The target was an ImmA/IrrE family metallo-endopeptidase from Priestia.

Target sequence: MDLEYVPTHLEEWISNEYIKRNVLYPEDLTIPNLSKRFNFLVRTHPRDSASGEWAGIHLIHLDNRIDHLKQKENFYHELCHVLRHVYTQDKMPQMFFELQEYEARNFVKYAAIPYHMLMYLKRDEHSLKHASELFGVPIEVCEARLNAIKARQAYKRSQLFRPLLPAMSKC

Starting minibinder: MAELNFKEIVEELLVTEEEAKQLKELLEKEFNVKFEEQEDGEVVEVSEEEASKMVKAIADFLQSQYEKQ

Modelled complex:
């Protein structure tokens, strides 16, 4: 990866949360280690994945009927709820619930392949299989991460060369 | 005083029957308590401090079961 990459706020936040808990390398991204480091409980059951809270303890329930790569993707989805969301979803407006689900879907690629581990991710299609094996998530998640990196770099480059317009300087 | 209901614990945390037997024995031994059968489950009353320790012990036990998988 290019050393000039400027992370988004979410990418910085995720990496800081991982680094605070000594989650530094791809091998640290196992579900048991993350559950220990972030102090939440993980259970597997033959049901749809979900998250919740019991007696002040955060919970992730993982569907054990699906392959391990998809299970890891679902784990990161629920991790977003554990780290960033309120668990009283049955008491919130439907629109707010949908926004939380949108955030959780967006979160997955950044949690699976965090900013401080980007040096392990190569930017060509030949290496997508390697990334999937290294980070333990489906190739589609790795592709989404790479596309987000490319879009971020293109946006930052366009900001450097964009002419200033007086009418837009306040926006 | 806090009340812990073992039926509720099993249902909320999706504890298996095998795990439930082991967990109940662990809690009763470690905290020197006995869950008493009542109308809606098996319950114990403990101080709030003891309840917090029991909740942590429940979480630690279930985490250890996951790590064996």
């Amino acid at each position: 990866m290019d050393l000039e990459y400027v992370p988004t706020h979410l990418e910085e936040w995720i990496s800081n949360e991982y680094i605070k808990r000594n989650v530094l390398y791809p091998e640290d991204l196992t579900i048991p280690n993350l559950s220990k480091r972030f102090n939440f409980l993980v259970r597997t059951h033959p049901r749809d994945s979900a998250s919740g809270e019991w007696a002040g303890i955060h919970l992730i329930h993982l569907d054990n009927r699906i392959d391990h790569l998809k299970q890891k993707e679902n784990f990161y989805h629920e991790l977003c709820h554990v780290l960033r969301h309120v668990y009283t979803q049955d008491k919130m407006p439907q629109m707010f619930f949908e926004l939380q689900e949108y955030e959780a879907r967006n979160f997955v690629k950044y949690a699976a392949i965090p900013y401080h581990m980007l040096m392990y991710l190569k930017r060509d299609e030949h290496s997508l299989k390697h990334a999937s094996e290294l980070f333990g998530v489906p190739i589609e998640v790795c592709e989404a991460r790479l596309n987000a990196i490319k879009a971020r770099q293109a946006y930052k480059r366009s900001q450097l060369f964009r002419p200033l317009l007086p009418a837009m300087s306040k926006c | 005083m806090a009340e812990l209901n073992f039926k509720e614990i099993v249902e909320e945390l999706l504890v298996t029957e095998e795990e439930a037997k082991q967990l109940k024995e662990l809690l009763e031994k470690e905290f020197n308590v006995k869950f008493e059968e009542q109308e809606d489950g098996e319950v114990v009353e403990v101080s709030e401090e003891e309840a917090s320790k029991m909740v942590k012990a429940i979480a630690d036990f279930l985490q250890s079961q996951y790590e064996k998988q």

Nothing was measured in a laboratory: all structures and effects on binding are computed predictions.

## Mutant 1: Glu19Trp

The first swap replaced Glu19, in the binder's second helix, which formed a salt bridge with target Arg43. The modelled interface deteriorated sharply. No reliable pose emerged, plausibly because a bulky, neutral indole cannot replace the charge pairing. The starting design remained the template.

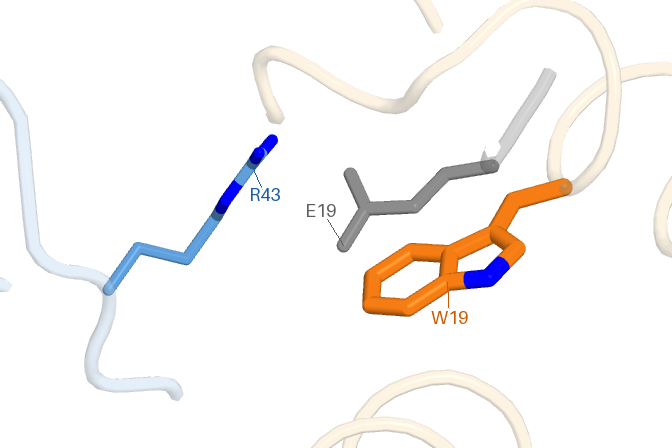
Glu19Trp beside target Arg43, with the old side chain gray, the new one orange and the target residue blue. Here and below, any dashes link polar atoms that lie close in one sampled model; some don't hold up in repeat predictions, and the text doesn't count them.

## Mutant 2: Leu62Gly/Gln63Ile/Gln65Asp

In the binder's third helix, Leu62 rested on target Leu41 and Arg43, Gln63 hydrogen-bonded to target Ser35, and Gln65 grazed Arg43. Replacing all three brought a large predicted loss. The binder could not be placed with confidence. Glycine removes packing and destabilizes helices, though any of the swaps could have contributed.

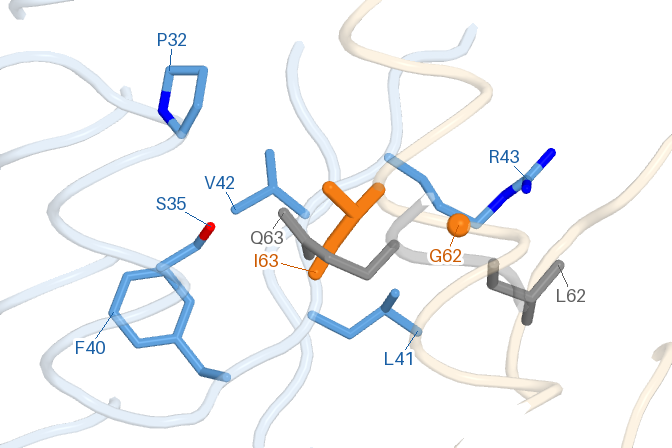
Gln63Ile and Leu62Gly near target Ser35, Leu41 and Arg43.

## Mutant 3: Leu14Asn/Gln63Tyr

Binder loop residue Leu14 lay against target His45 and His61, its backbone hydrogen-bonded to Arg43, while binder Gln63 bonded to target Ser35. This mutant was less likely to bind, by the model. Asn14 kept the backbone bond and added a hydrogen bond to His61, but left His45. Tyr63 met target Pro32, Ser35 and Lys36, bonding to Pro32's backbone. The new bonds may not have repaid the cost of burying polar groups.

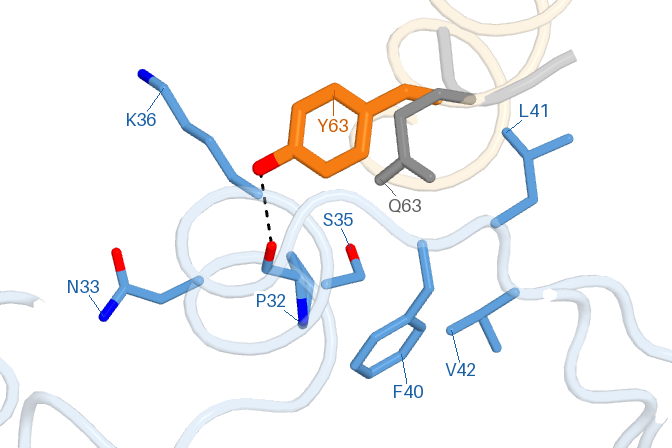
Gln63Tyr with target Pro32, Ser35 and Lys36.

## Mutant 4: Leu14Ile/Glu67Lys

Leu14, on the target's two histidines, was swapped along with Glu67, which brushed target Pro32 from the binder's tail. The modelled interface improved, and this mutant became the template. Ile14 retained leucine's contacts and reached target Arg47, while binder Gln63 gained packing against target Leu41. Lys67 made no lasting contact, so isoleucine's shape seems the likelier cause, although neither swap was tested alone.

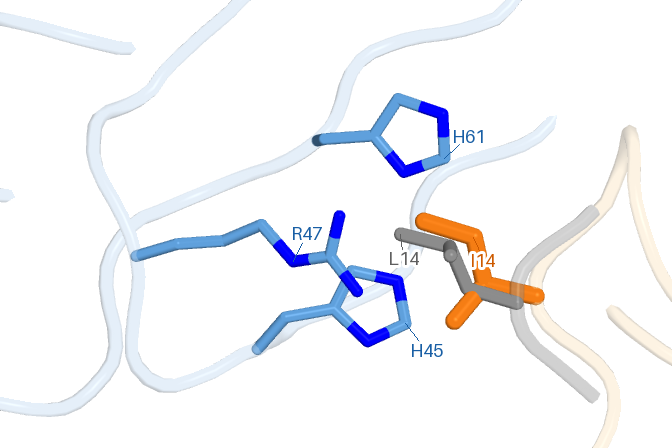
Leu14Ile among target His45, Arg47 and His61.

## Mutant 5: Glu19Val/Leu62Phe

Both original residues engaged target Arg43: Glu19 by charge, and Leu62 by packing that extended to target Leu41. The pair of swaps was expected to reduce affinity greatly. No dependable pose remained. Valine cannot form a salt bridge, and phenylalanine may have been too large for leucine's space.

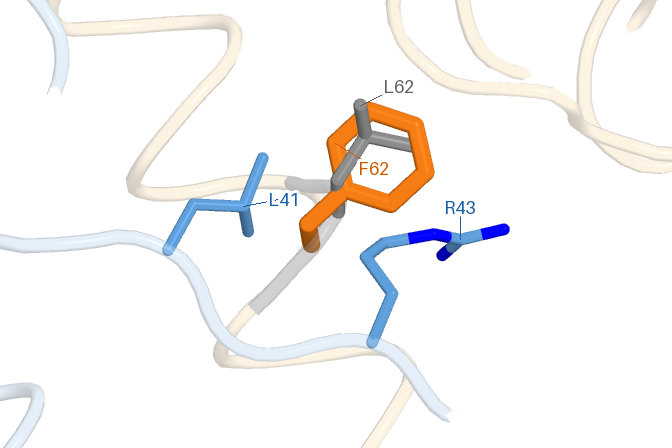
Leu62Phe laid onto the template's pose, beside target Leu41 and Arg43.

## Mutant 6: Lys56His/Ile58Trp

In the third helix, Lys56 had no stable partner, whereas Ile58 leaned on target Trp54. These swaps were predicted to impair binding severely. The binder adopted a different pose, with His56 on target Leu41 and Trp58 on Trp54. The larger residue at 58 may have forced the rearrangement.

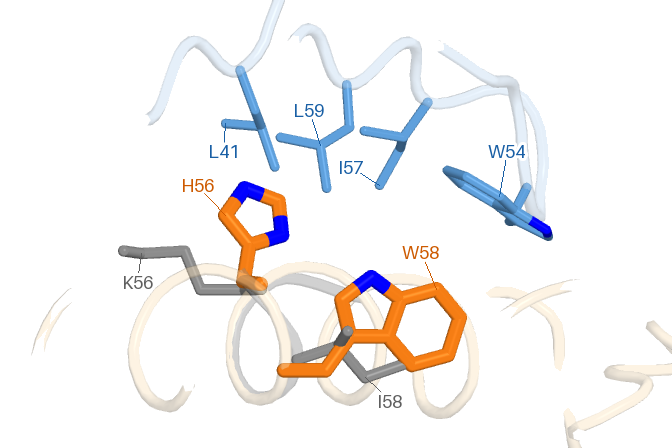
Ile58Trp and Lys56His near target Leu41 and Trp54, with the template laid onto the new pose.

## Mutant 7: Leu62Gln

This time Leu62 changed alone, placing an amide where hydrocarbon had met target Leu41 and Arg43. The predicted loss was large. No trustworthy pose was found. As glutamine is roughly leucine's size, the position probably needs a nonpolar side chain as well as a suitable shape.

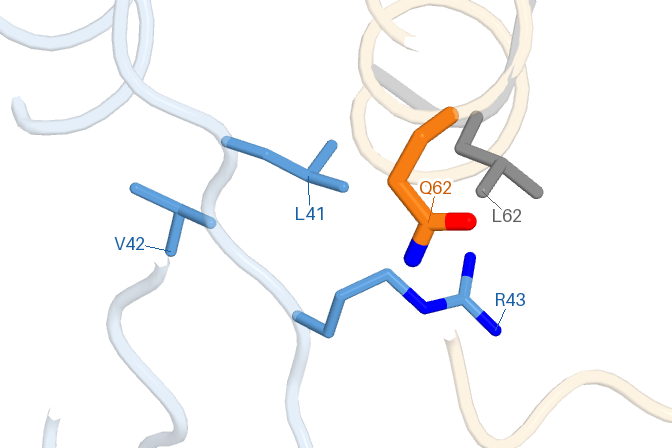
Leu62Gln laid onto the template's pose, with target Leu41, Val42 and Arg43.

## Mutant 8: Ala59Trp

Ala59, in the third helix, only skimmed target Leu41 and Ile57. With tryptophan there, the design was far less likely to bind, by the model. It had no well-defined pose, suggesting that alanine's light contact reflected a narrow gap with no room for an indole.

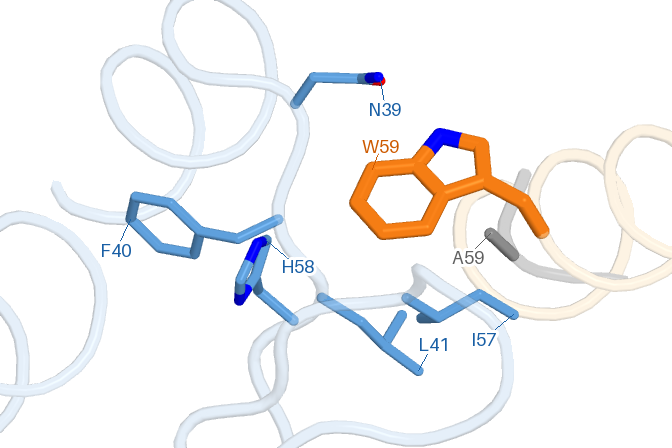
Ala59Trp facing target Leu41 and Ile57.

## Mutant 9: Ile9Met

Ile9, in the binder's first helix, sat against target Trp54. Methionine left predicted binding essentially unchanged, and the swap was not kept. Met9 held the same contact, and binder Leu4 also reached the ring. Either hydrophobic side chain apparently served.

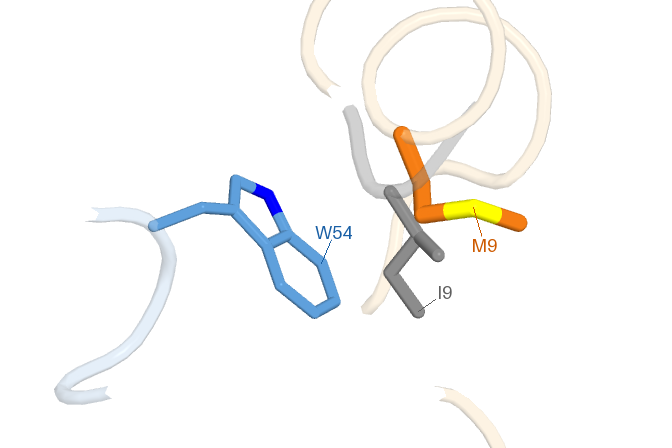
Ile9Met against target Trp54.

## Mutant 10: Leu13Phe/Ala59Leu

Leu13, in the first helix, nestled against the target's Trp54 and Leu59, while binder Ala59 lightly touched target Leu41 and Ile57. Enlarging both made the modelled interface deteriorate badly. No convincing placement survived. Both positions stayed hydrophobic, so crowding at one or both is a reasonable explanation.

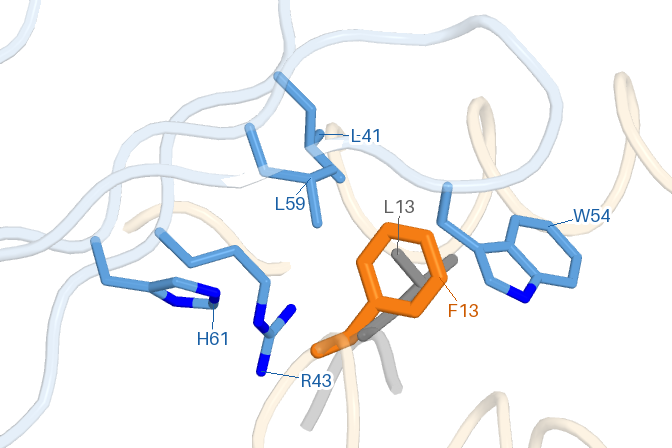
Leu13Phe near target Trp54, Leu59 and His61.

## Mutant 11: Leu13Asp/Gln65Trp/Tyr66Phe

Leu13 contacted target Trp54 and Leu59, Gln65 grazed target Arg43, and Tyr66, in the third helix, covered target Ile31, Pro32, Val42 and Thr44. A steep predicted loss followed these swaps. The pose became uncertain. Aspartate's charge on a hydrophobic patch is a likely culprit, but the added indole and missing hydroxyl cannot be excluded.

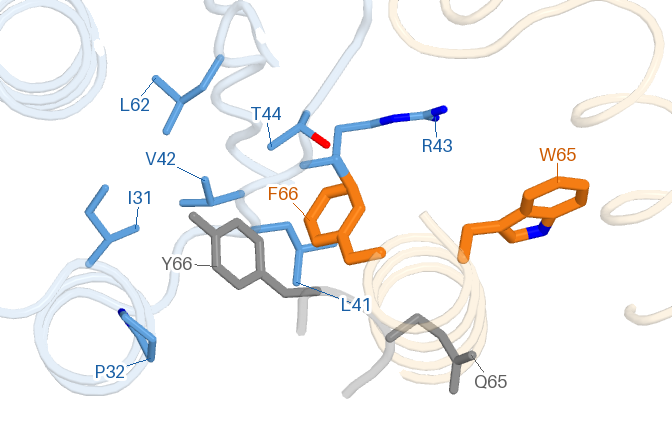
Tyr66Phe and Gln65Trp near target Ile31, Pro32, Arg43 and Thr44.

## Mutant 12: Ile14Glu

Ile14 lay against target His45, Arg47 and His61, with its backbone bonded to Arg43. Glutamate was expected to enhance affinity and entered the template. Glu14 kept the backbone bond and His45 packing and left His61, gaining a hydrogen bond to His45 and a salt bridge with Arg47. Binder Leu13 also reached target Leu41. A carboxylate probably suited this basic patch.

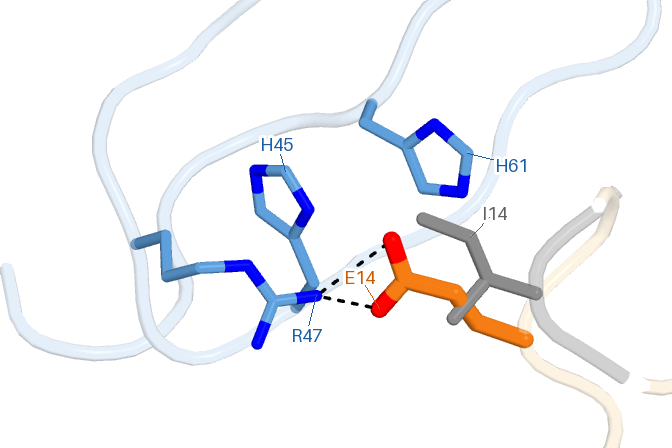
Ile14Glu with target His45, Arg47 and His61.

## Mutant 13: Glu14Arg/Lys67Asp

Two binder charges were reversed: Glu14, the partner of target His45 and Arg47, and Lys67, which had no persistent contact. Together the swaps were predicted to impair binding. Arg14 rested on target His45 and His61 but lost the bond to Arg43 and lay near Arg47, suggesting repulsion. Asp67 remained unengaged. Elsewhere, binder Gln63 and Tyr66 released target Ser35 and Pro32, respectively.

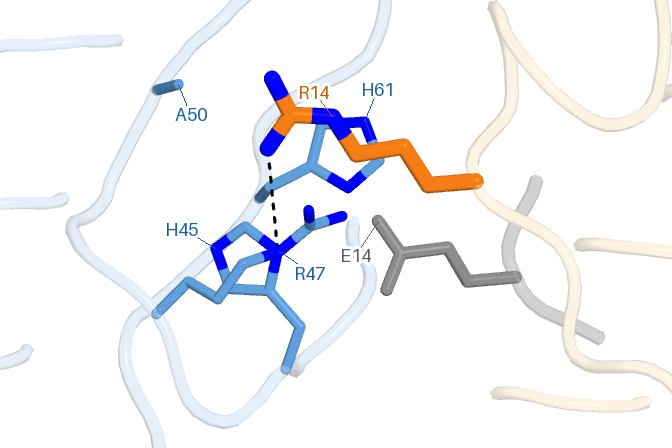
Glu14Arg with target His45, Arg47 and His61.

## Mutant 14: Glu12Lys/Glu14Ile/Gln65Ser

Glu12, in the first helix, lay on target Trp54, Glu14 engaged target Arg43, His45 and Arg47, and Gln65 brushed Arg43. The combination gave a predicted gain and became the template.

The pose shifted. Lys12 stayed on Trp54 and formed a backbone-to-backbone hydrogen bond with target Glu53. Ile14 met target His61 through packing and a backbone bond, and Ser65 had no steady partner. Binder Leu4 and Glu8 joined Trp54 and Leu13 reached Glu53, while Leu13 and Leu62 left target Leu41. Closer engagement of the strand carrying Glu53 and Trp54 may have outweighed losing the Arg47 salt bridge, though this mutant alone could not apportion credit.

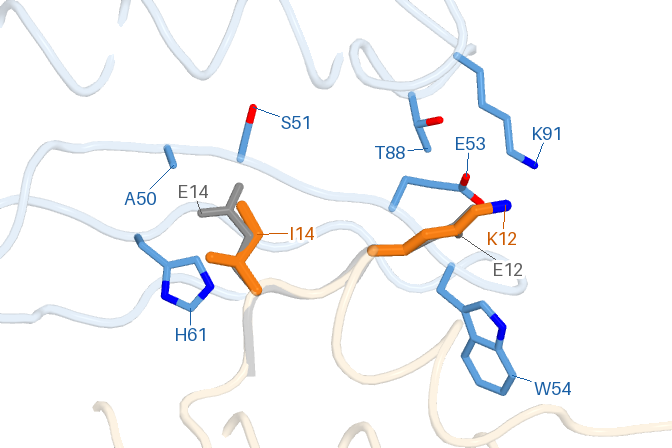
Glu14Ile and Glu12Lys near target Glu53, Trp54 and His61, with the earlier binder laid onto the new pose.

## Mutant 15: Ile14Ser

Ile14 now held target His61 by both side chain and backbone. Serine was expected to reduce affinity substantially. Ser14 scarcely reached the histidine, although binder Leu62 regained target Leu41. In this pose, a small polar residue probably offered too little surface to hold the loop against His61.

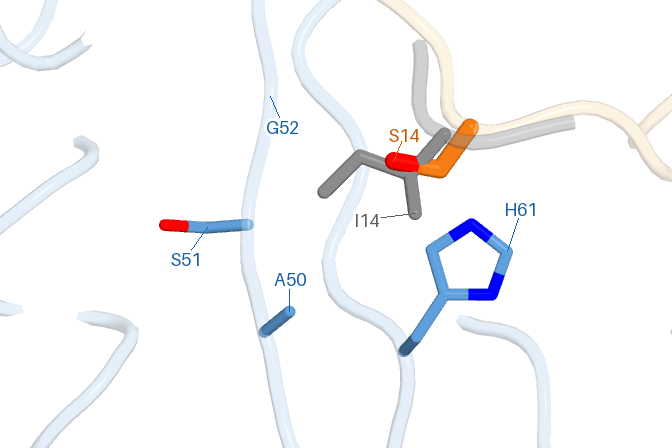
Ile14Ser beside target Ala50, Ser51, Gly52 and His61.

## Mutant 16: Lys12Glu/Ile14Ser/Glu17Pro

Lys12 engaged target Glu53 and Trp54, Ile14 held target His61, and Glu17, in the second helix, had no regular contact. The modelled interface deteriorated, though less than with Ile14Ser alone. The pose shifted, with Ser14 bonding to His61 and, through its backbone, to target Arg43. Glu12 kept Trp54 but lost the Glu53 bond, binder Leu4 and Glu8 left Trp54, and Pro17 stayed unengaged. The altered pose may have accommodated serine better.

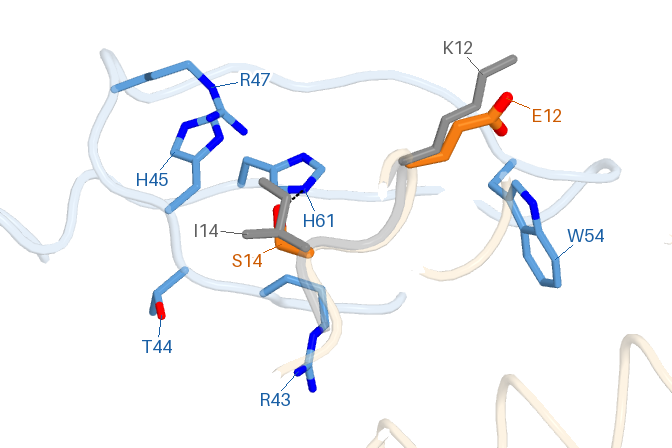
Ile14Ser and Lys12Glu near target Arg43, Trp54 and His61, with the template laid onto the new pose.

## Mutant 17: Leu13Tyr/Ile58Val/Ala59Leu

Leu13 touched target Glu53, Trp54, Ile57 and Leu59, its backbone bonded to His61. Binder Ile58 and Ala59 both met Ile57, and Ile58 also met Trp54. By the model, this mutant was much less likely to bind. It yielded no credible pose. As in mutant 10, extra bulk at binder positions 13 or 59 may have been responsible, and valine may have loosened the packing.

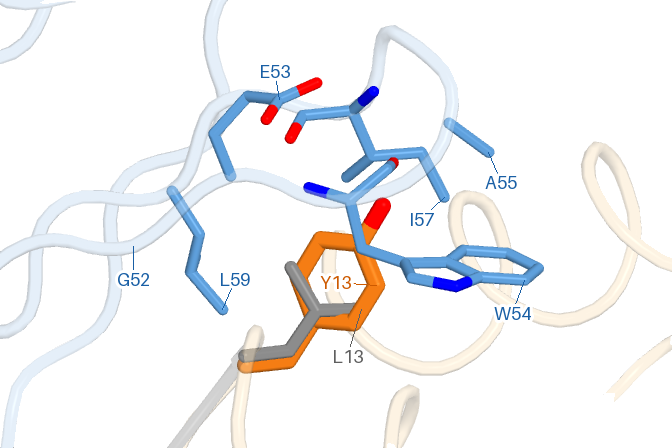
Leu13Tyr laid onto the template's pose, near target Glu53, Trp54, Ile57 and Leu59.

## Mutant 18: Lys12Gln

Lys12, resting on target Trp54 and bonded to the backbone of Glu53, was swapped alone. The result was a large predicted loss. Gln12 kept Trp54, but the pose shifted, the Glu53 bond vanished, and binder Leu4 and Glu8 left the ring. Ile14 returned to target Arg43 and His45. Glutamine offers the same backbone groups, so lysine presumably acted indirectly, perhaps through attraction to the acidic Glu53.

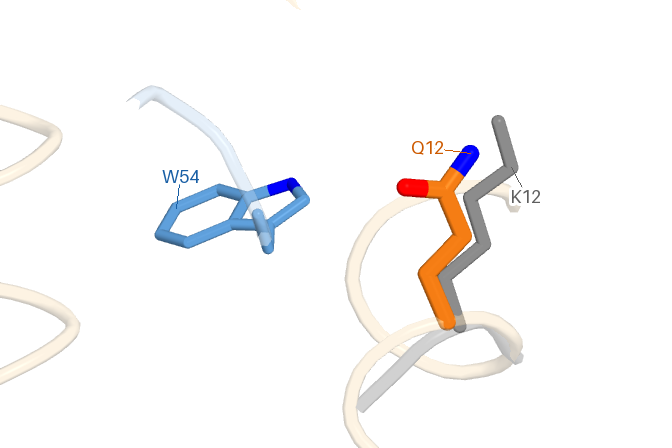
Lys12Gln beside target Trp54, with the template laid onto the new pose.

## The final design

Mutant 14 was the best overall. It carried Glu12Lys/Leu14Ile/Gln65Ser/Glu67Lys, had a confidently modelled interface, and was predicted to bind far better than the starting design.

Final sequence: MAELNFKEIVEKLIVTEEEAKQLKELLEKEFNVKFEEQEDGEVVEVSEEEASKMVKAIADFLQSSYKKQ

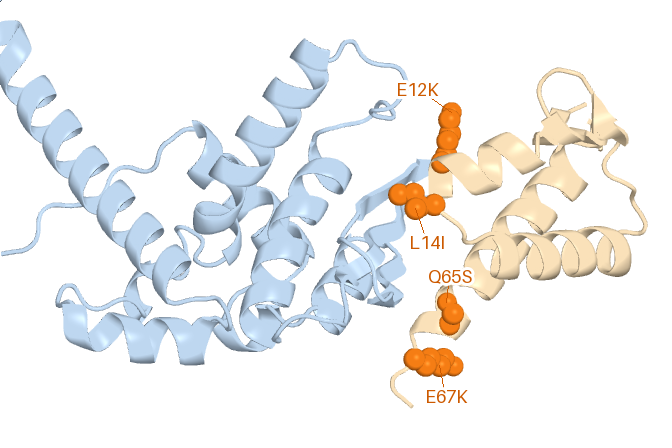
The final complex, with the target pale blue, the binder pale orange and the side chains that differ from the start as orange spheres.

The predictions favor a binder that surrounds target Trp54, here with Leu4, Glu8, Ile9, Lys12, Leu13, Val55 and Ile58, and makes backbone hydrogen bonds to target Glu53 and His61. On the binder, they prefer lysine at 12 and tolerated methionine at 9. The choice at 14 depends on the pose: glutamate when it faces target Arg47, and isoleucine over serine when it rests on His61. They also favor keeping Glu19 opposite target Arg43 and leucine at 62, though the latter was tested only in the earlier pose. Binder Gln63 and Tyr66 cover the target strand from Leu41 to Thr44, but neither was swapped alone.

The predictions argue against tryptophan at binder positions 19 or 59 and glutamine at 12 or 62. Less directly, since the swaps came in combination, they disfavor aromatic or acidic residues at 13, resizing Ile58, and a positive charge beside target Arg47.